# Side-chain requirements for a nanobody against a DUF3558 protein

A binder at this site has to cover exposed hydrophobic side chains while accommodating the charged groups that lie among them. The target, a DUF3558 domain-containing protein from Alloactinosynnema sp. L-07, presents strands bearing leucine, isoleucine and arginine, bordered by loops rich in proline, threonine and charged residues. All structures here are models, and every effect on binding is a prediction drawn from them, not a measurement.

Target sequence: MWRSWAWSVLFLVASCSSTVTATPIPSTPIVETAGPGIYRVPDDRPMLCDTISYAALKDLQGEPNGKPEITKTGSDPATVSGVRCAQQLDGGLISTHISFWTKVETARSQYDHHRDDVDKEEGKMTERPGIGTQAYALEHKLGGPTSPILQMQVQDSNAFLKLRLITDKPTEYTPDEINALFDAMGAFAKDVLAELPKA

Starting nanobody (VHH): QVQLQESGGGLVQAGGSLRLSCAASGRTSSLYWMGWFRQAPGTEREFVAAIKLKSDTTYYADSVKGRFTISIDKAKNTVYLQMNSLKPEDTAVYYCAAYEILPSEEVLLYWGQGTQVTVSS

Backbone model:
Amino acid sequence: MWRSWAWSVLFLVASCSSTVTATPIPSTPIVETAGPGIYRVPDDRPMLCDTISYAALKDLQGEPNGKPEITKTGSDPATVSGVRCAQQLDGGLISTHISFWTKVETARSQYDHHRDDVDKEEGKMTERPGIGTQAYALEHKLGGPTSPILQMQVQDSNAFLKLRLITDKPTEYTPDEINALFDAMGAFAKDVLAELPKA
Amino acid sequence: QVQLQESGGGLVQAGGSLRLSCAASGRTSSLYWMGWFRQAPGTEREFVAAIKLKSDTTYYADSVKGRFTISIDKAKNTVYLQMNSLKPEDTAVYYCAAYEILPSEEVLLYWGQGTQVTVSS
């Protein structure tokens, strides 16, 4: 009965099968629209800033310099709790605002509201699939020939991330350079979400 | 609000020097960088030099590297642009700019009224 062994060399295919055992990916369906969500507010929200890895930004923005500036956020913990981490990098300032909403539908409503208001801002917006449930990037120009502010907003379950990158070079960037920065910010956002505490 | 006041422009012969000053006043605690831009008649405003206030890191346009030096007096919130080896093509109105990042993360860009620099050939 070693024919399954002979077809176990089809385990080149079975190594593909073993990737299927990662099937417990409940976040794949983006239809989760209600309830408390999968992310838990940590007891010590400021410590979230110490867990952030900036590795995804390293190639384009360099290493973190010094400690982040930390601000607790959320006016009503029955609705939302959060923290903002403002970190200097060699090449700019990255601000990461992590909000934990008590309800998924509220987190999505906040995302939808901000996205729908984008046409009131002077900027270029693009949706960025594959980062949380939904994400968009916004290139914010301030007028004149200055570098833009780069924003990314991500909703995933009851979490809402707002990223702002302000690059230190005050000159314009090419469209390809801007897109590379947004790709790096997207990878950074995924790393942040992966480390958030879960219920 | 932040107010910017430039000074130090004027007429100078090619090869000469000028020093521009820009004093920032008002709400200055959230200023991120200050710098200089210039605009010649019939052209778009272009970047010249900037300094990041926290780290003193400087940035220069390629056309001015080695000839212009930006510096800051942080106690006075005043930036200086030392312009050496001036050329007729440096003739422009020079604008001070300041970039503020508020605690709310709102970003504001301020401009001075400009100071004329004229380099005669």
């Amino acid at each position: 009965m070693w024919r399954s062994w002979a077809w176990s060399v089809l385990f080149l295919v079975a190594s593909c099968s073993s990737t299927v055992t990662a099937t417990p990916i409940p976040s794949t369906p983006i239809v989760e629209t209600a309830g408390p969500g999968i992310y838990r507010v940590p007891d010590d929200r400021p410590m979230l800033c110490d867990t952030i890895s900036y590795a995804a930004l390293k190639d384009l923005q360099g290493e973190p310099n010094g400690k982040p500036e930390i601000t607790k956020t959320g006016s009503d913990p029955a609705t939302v709790s959060g923290v903002r981490c403002a970190q200097q990098l060699d090449g700019g300032l990255i601000s990461t605002h992590i909000s934990f909403w008590t309800k998924v539908e509220t987190a999505r409503s906040q995302y939808d509201h901000h996205r729908d208001d984008v046409d009131k801002e002077e900027g270029k917006m693009t949706e960025r699939p594959g980062i949380g449930t939904q994400a968009y990037a916004l290139e914010h120009k301030l007028g004149g020939p200055t570098s833009p502010i780069l924003q990314m907003q991500v909703q995933d379950s009851n979490a809402f991330l707002k990223l702002r990158l302000i690059t230190d070079k005050p000159t314009e960037y090419t469209p390809d350079e801007i897109n590379a920065l947004f790709d790096a910010m997207g990878a950074f956002a995924k790393d942040v979400l992966a480390e958030l505490p879960k219920a | 609000q932040v107010q910017l006041q430039e000074s130090g422009g004027g007429l100078v012969q090619a090869g000469g020097s000028l020093r521009l000053s820009c004093a920032a006043s008002g709400r200055t605690s959230s200023l991120y960088w200050m710098g200089w831009f210039r605009q010649a008649p019939g052209t778009e405003r272009e970047f010249v030099a900037a300094i990041k206030l926290k780290s003193d890191t400087t940035y220069y346009a390629d056309s001015v590297k080695g000839r212009f030096t930006i510096s800051i007096d942080k106690a006075k919130n005043t930036v200086y642009l030392q312009m050496n080896s001036l050329k007729p093509e440096d003739t422009a109105v020079y604008y001070c700019a300041a970039y503020e990042i508020l605690p709310s993360e709102e970003v504001l860009l301020y401009w001075g009224q400009g100071t004329q620099v004229t380099v005669s050939s």

Residues are numbered sequentially along each chain, not by an antibody scheme. In the starting design, the binder's CDR3 lies against the target's strands and nearby L142. CDR1 and CDR2 gather around target D168 and P170, while framework residues meet target P145, T146, P170 and T171. Every swap is in the binder, and each variant is built from and compared with the best design so far.

## CDR3 and the target's strands

I101->V leaves predicted affinity about the same. The CDR3 valine rests against target I166 just as the isoleucine does, which suggests that the extra carbon adds little here. The starting design remains the best so far.

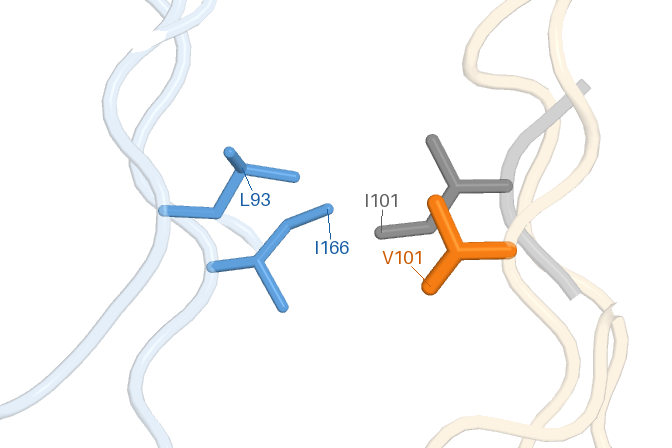
I101->V beside target L93 and I166, with the old side chain gray, the new one orange and target residues blue, as in all close-ups. Dashes in these pictures mark polar contacts in a single prediction; some don't hold up in repeat predictions, and the text doesn't count them.

K54->H in CDR2 and Y99->W in CDR3 together are predicted to impair binding severely. Binder K54 only grazes target E69, whereas binder Y99 lies against target L142 and I166. The variant cannot be placed reliably on the target. Tryptophan may fit poorly between those aliphatic side chains, but the two swaps cannot be separated, and both are dropped.

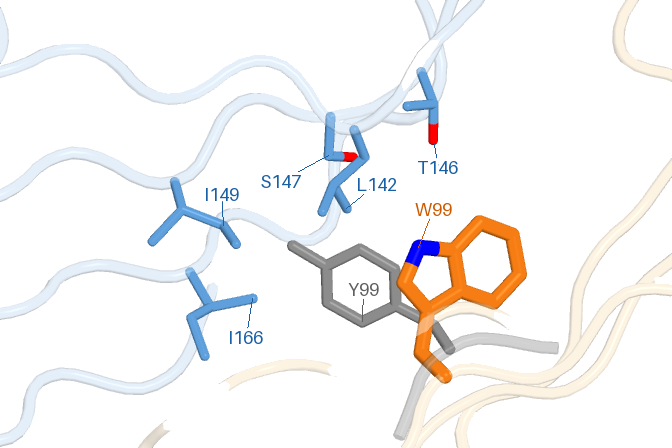
Y99->W with target L142, T146, I149 and I166.

Y99->F alone scores far below the starting design. Phenylalanine retains the ring that meets target L142 and I166, yet the model finds no dependable binding mode. The missing hydroxyl has no identified hydrogen bond to the target, so the contacts do not explain the loss. The swap is discarded.

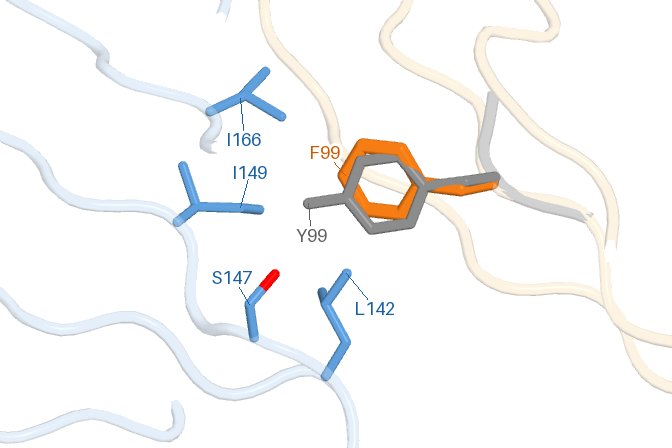
Y99->F overlaid on the earlier pose, with target L142, I149 and I166.

With V107->R, predicted affinity falls sharply. The CDR3 valine sits against target I149, and the arginine variant has no well-defined pose. A long, charged side chain is plausibly a poor substitute at a small hydrophobic contact, so valine stays.

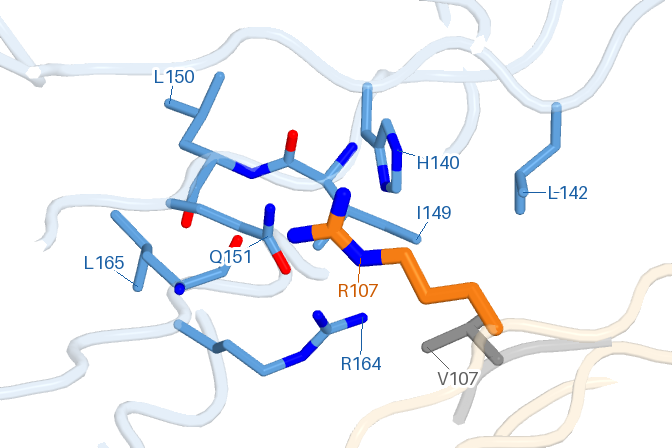
V107->R overlaid on the earlier pose, with target L142, I149 and R164.

I101->L is expected to hurt badly. The isoleucine contacts target I166, but its isomer yields no trustworthy complex and is rejected. Isoleucine and the tolerated valine both branch at the beta carbon, while leucine branches one carbon farther out. Shape may therefore matter more here than hydrophobicity alone.

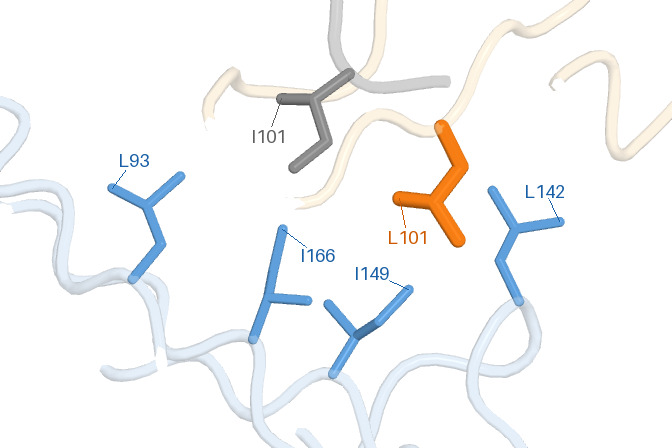
I101->L with target L93, L142, I149 and I166.

The predicted effect of E105->K is strongly negative. This CDR3 glutamate forms a salt bridge with target R84, hydrogen-bonds to target S95, and lies against target R164, to which its backbone also bonds. Lysine leaves the pose unresolved, probably because it brings a positive charge close to two arginines. Glutamate is retained.

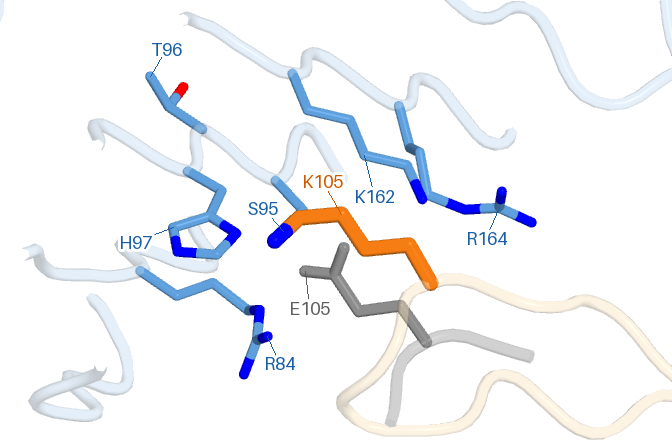
E105->K overlaid on the earlier pose, with target R84, S95 and R164.

V107->H also scores far below the starting design. The valine's contact with target I149 gives way to an uncertain pose. Histidine is mostly uncharged at neutral pH, so bulk or polarity, which it shares with arginine, may account for both results. It is not kept.

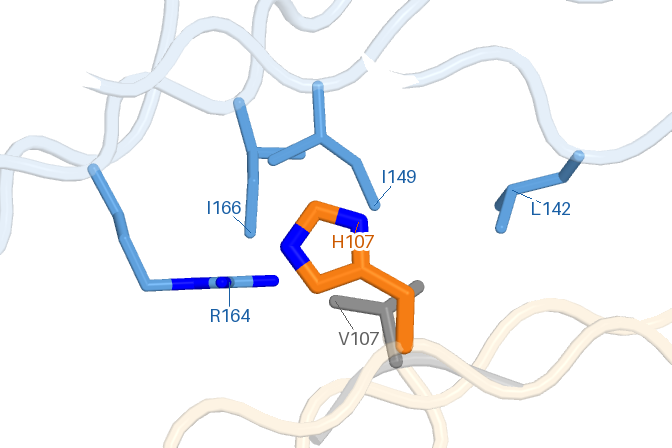
V107->H overlaid on the earlier pose, with target L142, I149, R164 and I166.

Y99->M is predicted to improve binding. Methionine only brushes target L142 and I166, which the tyrosine contacts firmly, so added contact does not explain the gain. A slim, flexible chain may settle more easily than any of the rings tried here, although that does not explain why tyrosine outperforms phenylalanine. The M99 variant becomes the best design so far.

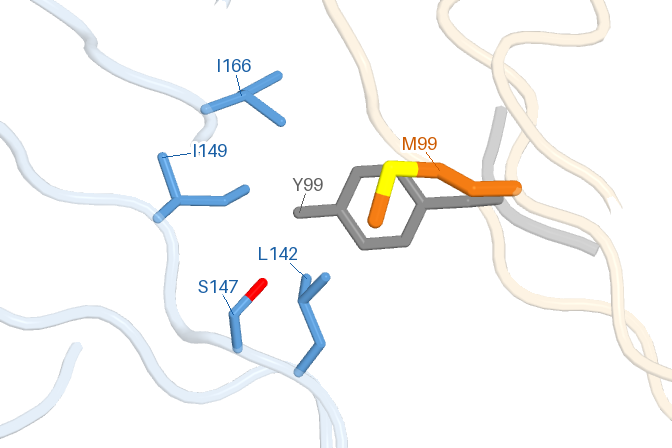
Y99->M with target L142, I149 and I166.

## CDR3 and the target loop around P145

Combining P103->F and L109->Y, both in CDR3, makes predicted affinity fall steeply. Where the proline skims target R84, F103 makes a backbone hydrogen bond to it. Position 109 trades target T146 for L142. Binder Y59 gains a hydrogen bond to target D168, but binder W33 loses target T146. The new bonds apparently do not compensate for the rearrangement, and neither swap is kept.

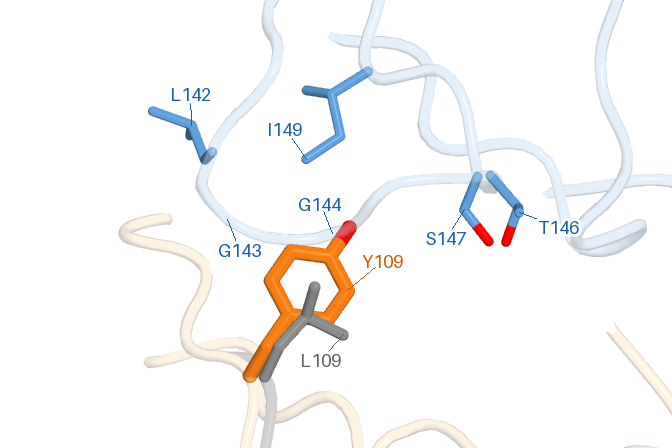
L109->Y, made alongside P103->F, with target L142, G144, T146 and I149.

I101->L paired with L109->Y has a large negative predicted effect. Binder L101 still meets target I166, and Y109 moves from target T146 to L142, G144 and P145. Binder W33 gains target P145 and binder M99 gains target I166. However, binder W33 and F37 both lose target T146, and binder R45 loses target P145. Since I101->L is already unfavorable alone, the tyrosine cannot be singled out. The pair is dropped.

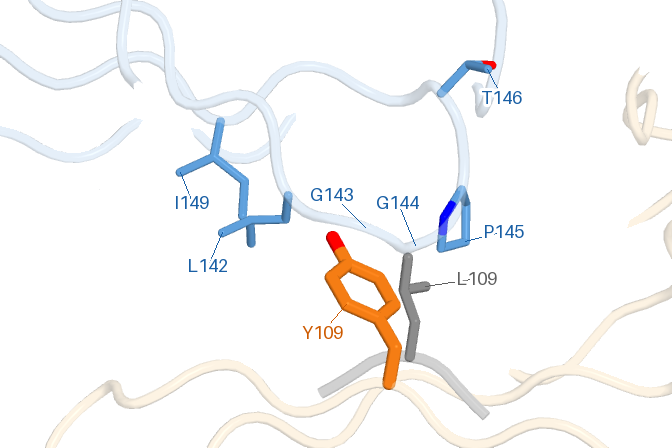
L109->Y, made alongside I101->L, with target L142, G144, P145 and T146.

L109->P is predicted to impair binding heavily. The leucine contacts target T146, whereas the proline variant has no credible placement. Proline shortens the side chain and constrains the backbone, either of which could disturb the base of CDR3. Leucine stays.

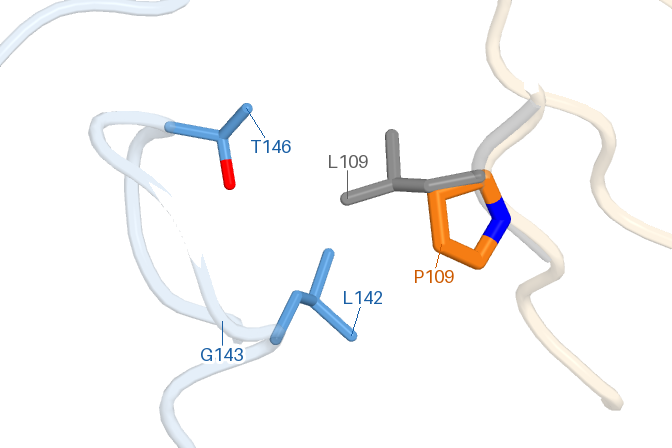
L109->P overlaid on the earlier pose, with target L142, G143 and T146.

## CDR3 beside target R84

The variant carrying E105->Q and E106->D scores below the best design so far. Binder Q105 keeps contact with target R84 and the backbone bond to target R164. It loses the R84 salt bridge, the hydrogen bond to target S95 and the packing against R164. Position 106 only grazes target R164 with either acid. The lost charge at 105 is the likelier cause, though it is not isolated, and both glutamates are retained.

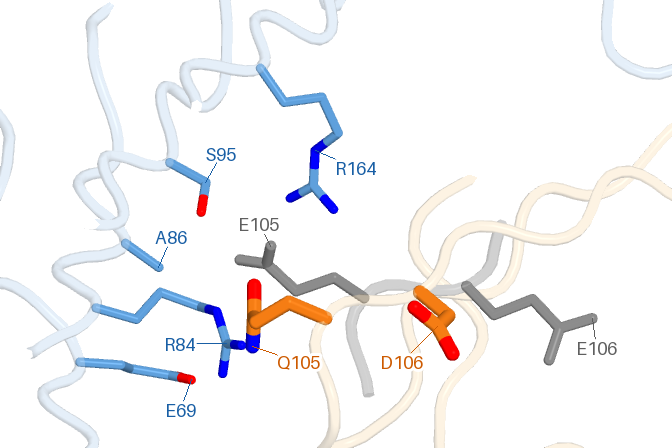
E105->Q and E106->D with target E69, R84, S95 and R164.

P103->F on its own is expected to hurt greatly. The proline makes only marginal contact with target R84, and the phenylalanine variant cannot be positioned with confidence. In this background, proline may matter more for the loop's shape than for what it touches. The swap is set aside, and it could by itself account for the loss seen with L109->Y.

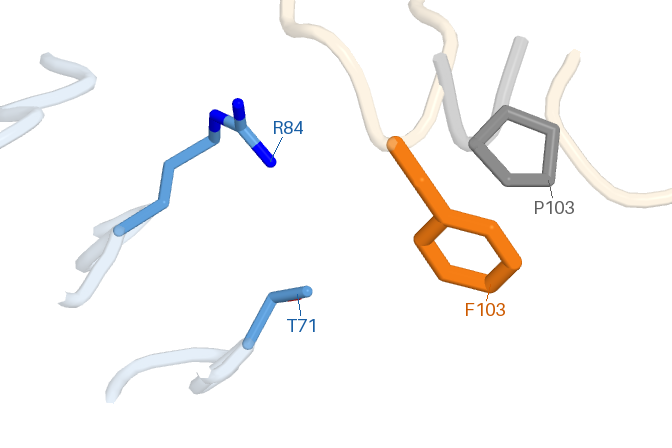
P103->F with target T71 and R84.

Predicted affinity falls a long way with D56->L in CDR2 and E105->G. Binder D56 has no persistent contact with the target, while glycine removes the carboxylate that engages target R84 and S95. No reliable pose results. This agrees with the other substitutions at 105, although D56->L may contribute. Neither swap carries forward.

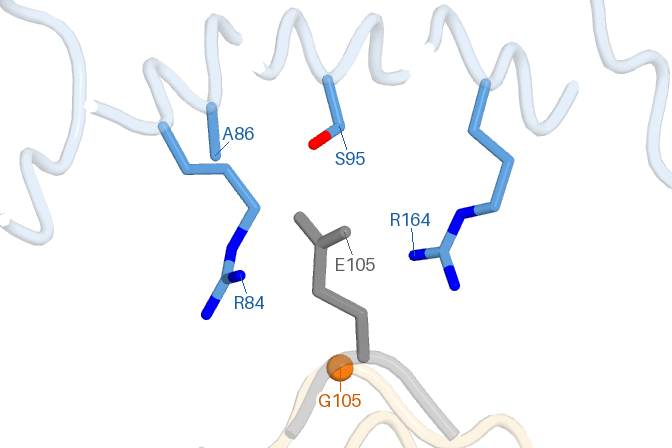
E105->G overlaid on the earlier pose, with target R84, A86, S95 and R164.

## CDR1, CDR3 and the region around target Q88 and D168

Y32->R in CDR1 scores far above the best design so far. The tyrosine hydrogen-bonds to target Q88 and D168 and leans on target L93. Arginine keeps the Q88 bond, forms a salt bridge with D168, lies along target G92 and bonds to the backbone of target L89 and D90. Its guanidinium group seems well suited to a site that offers both a carboxylate and backbone oxygens.

The pose shifts as well. Binder W33 gains a hydrogen bond to the backbone of target D168, binder M99 meets D168, and binder Y59 reaches target T171. Binder W33 and F37 release target T146, and binder R45 releases target P145. The design with R32 and M99 is now the best so far.

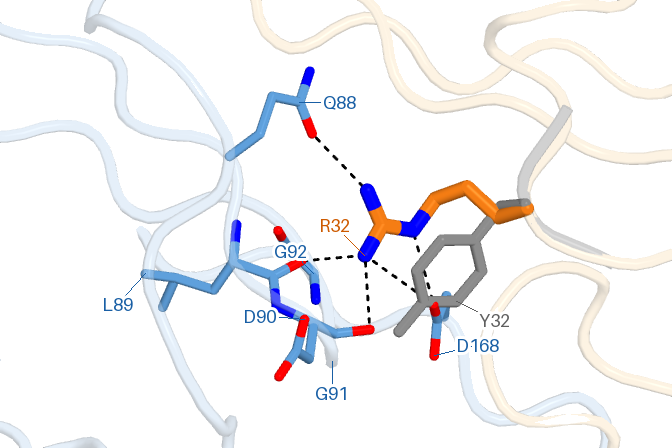
Y32->R, with the old binder overlaid on the new pose, beside target Q88, L89, D90, G92 and D168.

Predicted affinity rises with L102->R and P103->F together. CDR3 position 102 barely reaches target Q88 and L93, before or after the swap. In the shifted pose, binder P103 already contacts target E69 and has a backbone hydrogen bond to target R84. Phenylalanine keeps both and extends over target A86 and Q88. Binder E105 gains contact with target L93 and R164, and binder V107 with target I166.

The same phenylalanine is strongly unfavorable in the earlier background, so the new pose, the neighboring arginine or both may allow it to fit. Neither swap can take sole credit, and both join the best design so far.

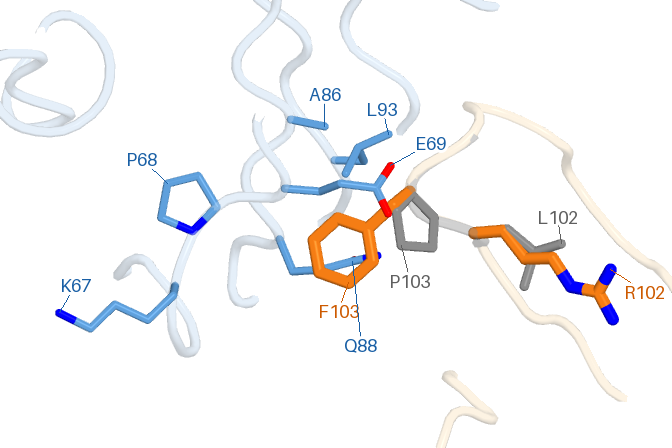
L102->R and P103->F with target E69, A86, Q88 and L93.

R32->Y combined with I101->M is predicted to impair binding drastically. The reversion removes the arginine that bridges target D168 and bonds to target Q88 and the backbone of L89, D90 and G92. Binder I101 by now contacts target L93, I166 and D168, with a backbone bond to Q88. The variant has no convincing pose. Losing R32 probably matters, but the methionine's share is unknown, and both swaps are rejected.

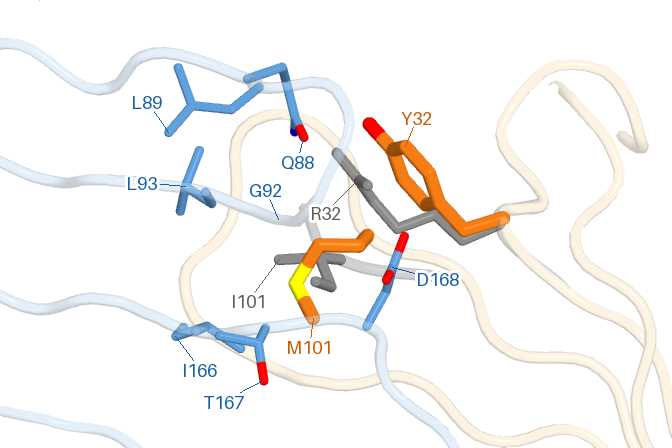
R32->Y and I101->M overlaid on the earlier pose, with target Q88, G92, L93, I166 and D168.

For I101->R with L109->F, the predicted effect is negative. Like the isoleucine, binder R101 contacts target L93 and I166 and bonds to Q88. It also reaches target G92 and forms its own salt bridge with D168. Binder F109 keeps target P145 and exchanges T146 for L142, G144 and P148. Binder W33 gains target P145, and binder F103 gains target L93.

However, binder R32 loses its hydrogen bonds to target Q88, L89 and D90. The two arginines may compete for one polar site, though the phenylalanine could also contribute. Neither swap is kept.

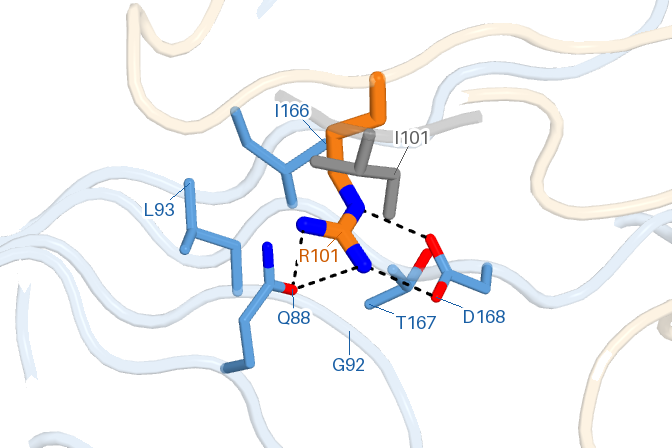
I101->R with target Q88, G92, L93, I166 and D168.

## The resulting interface

The best design overall carries Y32->R, Y99->M, L102->R and P103->F. It scores far above the starting nanobody, and its interface is modeled with confidence.

Final sequence: QVQLQESGGGLVQAGGSLRLSCAASGRTSSLRWMGWFRQAPGTEREFVAAIKLKSDTTYYADSVKGRFTISIDKAKNTVYLQMNSLKPEDTAVYYCAAMEIRFSEEVLLYWGQGTQVTVSS

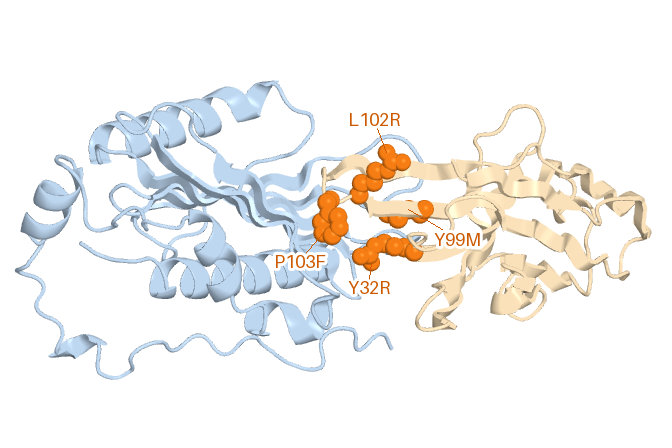
The final complex, with the target pale blue, the binder pale orange and side chains that differ from the start shown as orange spheres.

The predictions favor a binder with two oppositely charged anchors. Arginine at binder position 32 pairs with target D168 and bonds to Q88 and the adjoining backbone, while binder K52 also pairs with D168. Glutamate at binder position 105 bridges target R84 and R164 and bonds to S95.

Between the anchors, the models prefer modest hydrophobic side chains on the binder: methionine at 99, a beta-branched residue at 101 and valine at 107. The last two cover target I166, along with L93 and L142. Phenylalanine at 103 covers target E69, A86 and Q88, but is favored only in the presence of R32 and R102. At the edges, binder L109, F37 and W111 meet target P145, while binder W33, F47, A50 and Y59 cover the target loop from D168 to T171. Among these edge positions, only 109 is varied.

The predictions argue against removing or reversing the charge at 105, placing bulky polar residues at 107, or using phenylalanine at 99, leucine at 101 or proline at 109. Tryptophan at 99, methionine or arginine at 101 and aromatic residues at 109 appear only in unfavorable pairs, so the case against them is weaker. New contacts are no assurance of a predicted gain, particularly when they come at the cost of the bonds made by binder R32.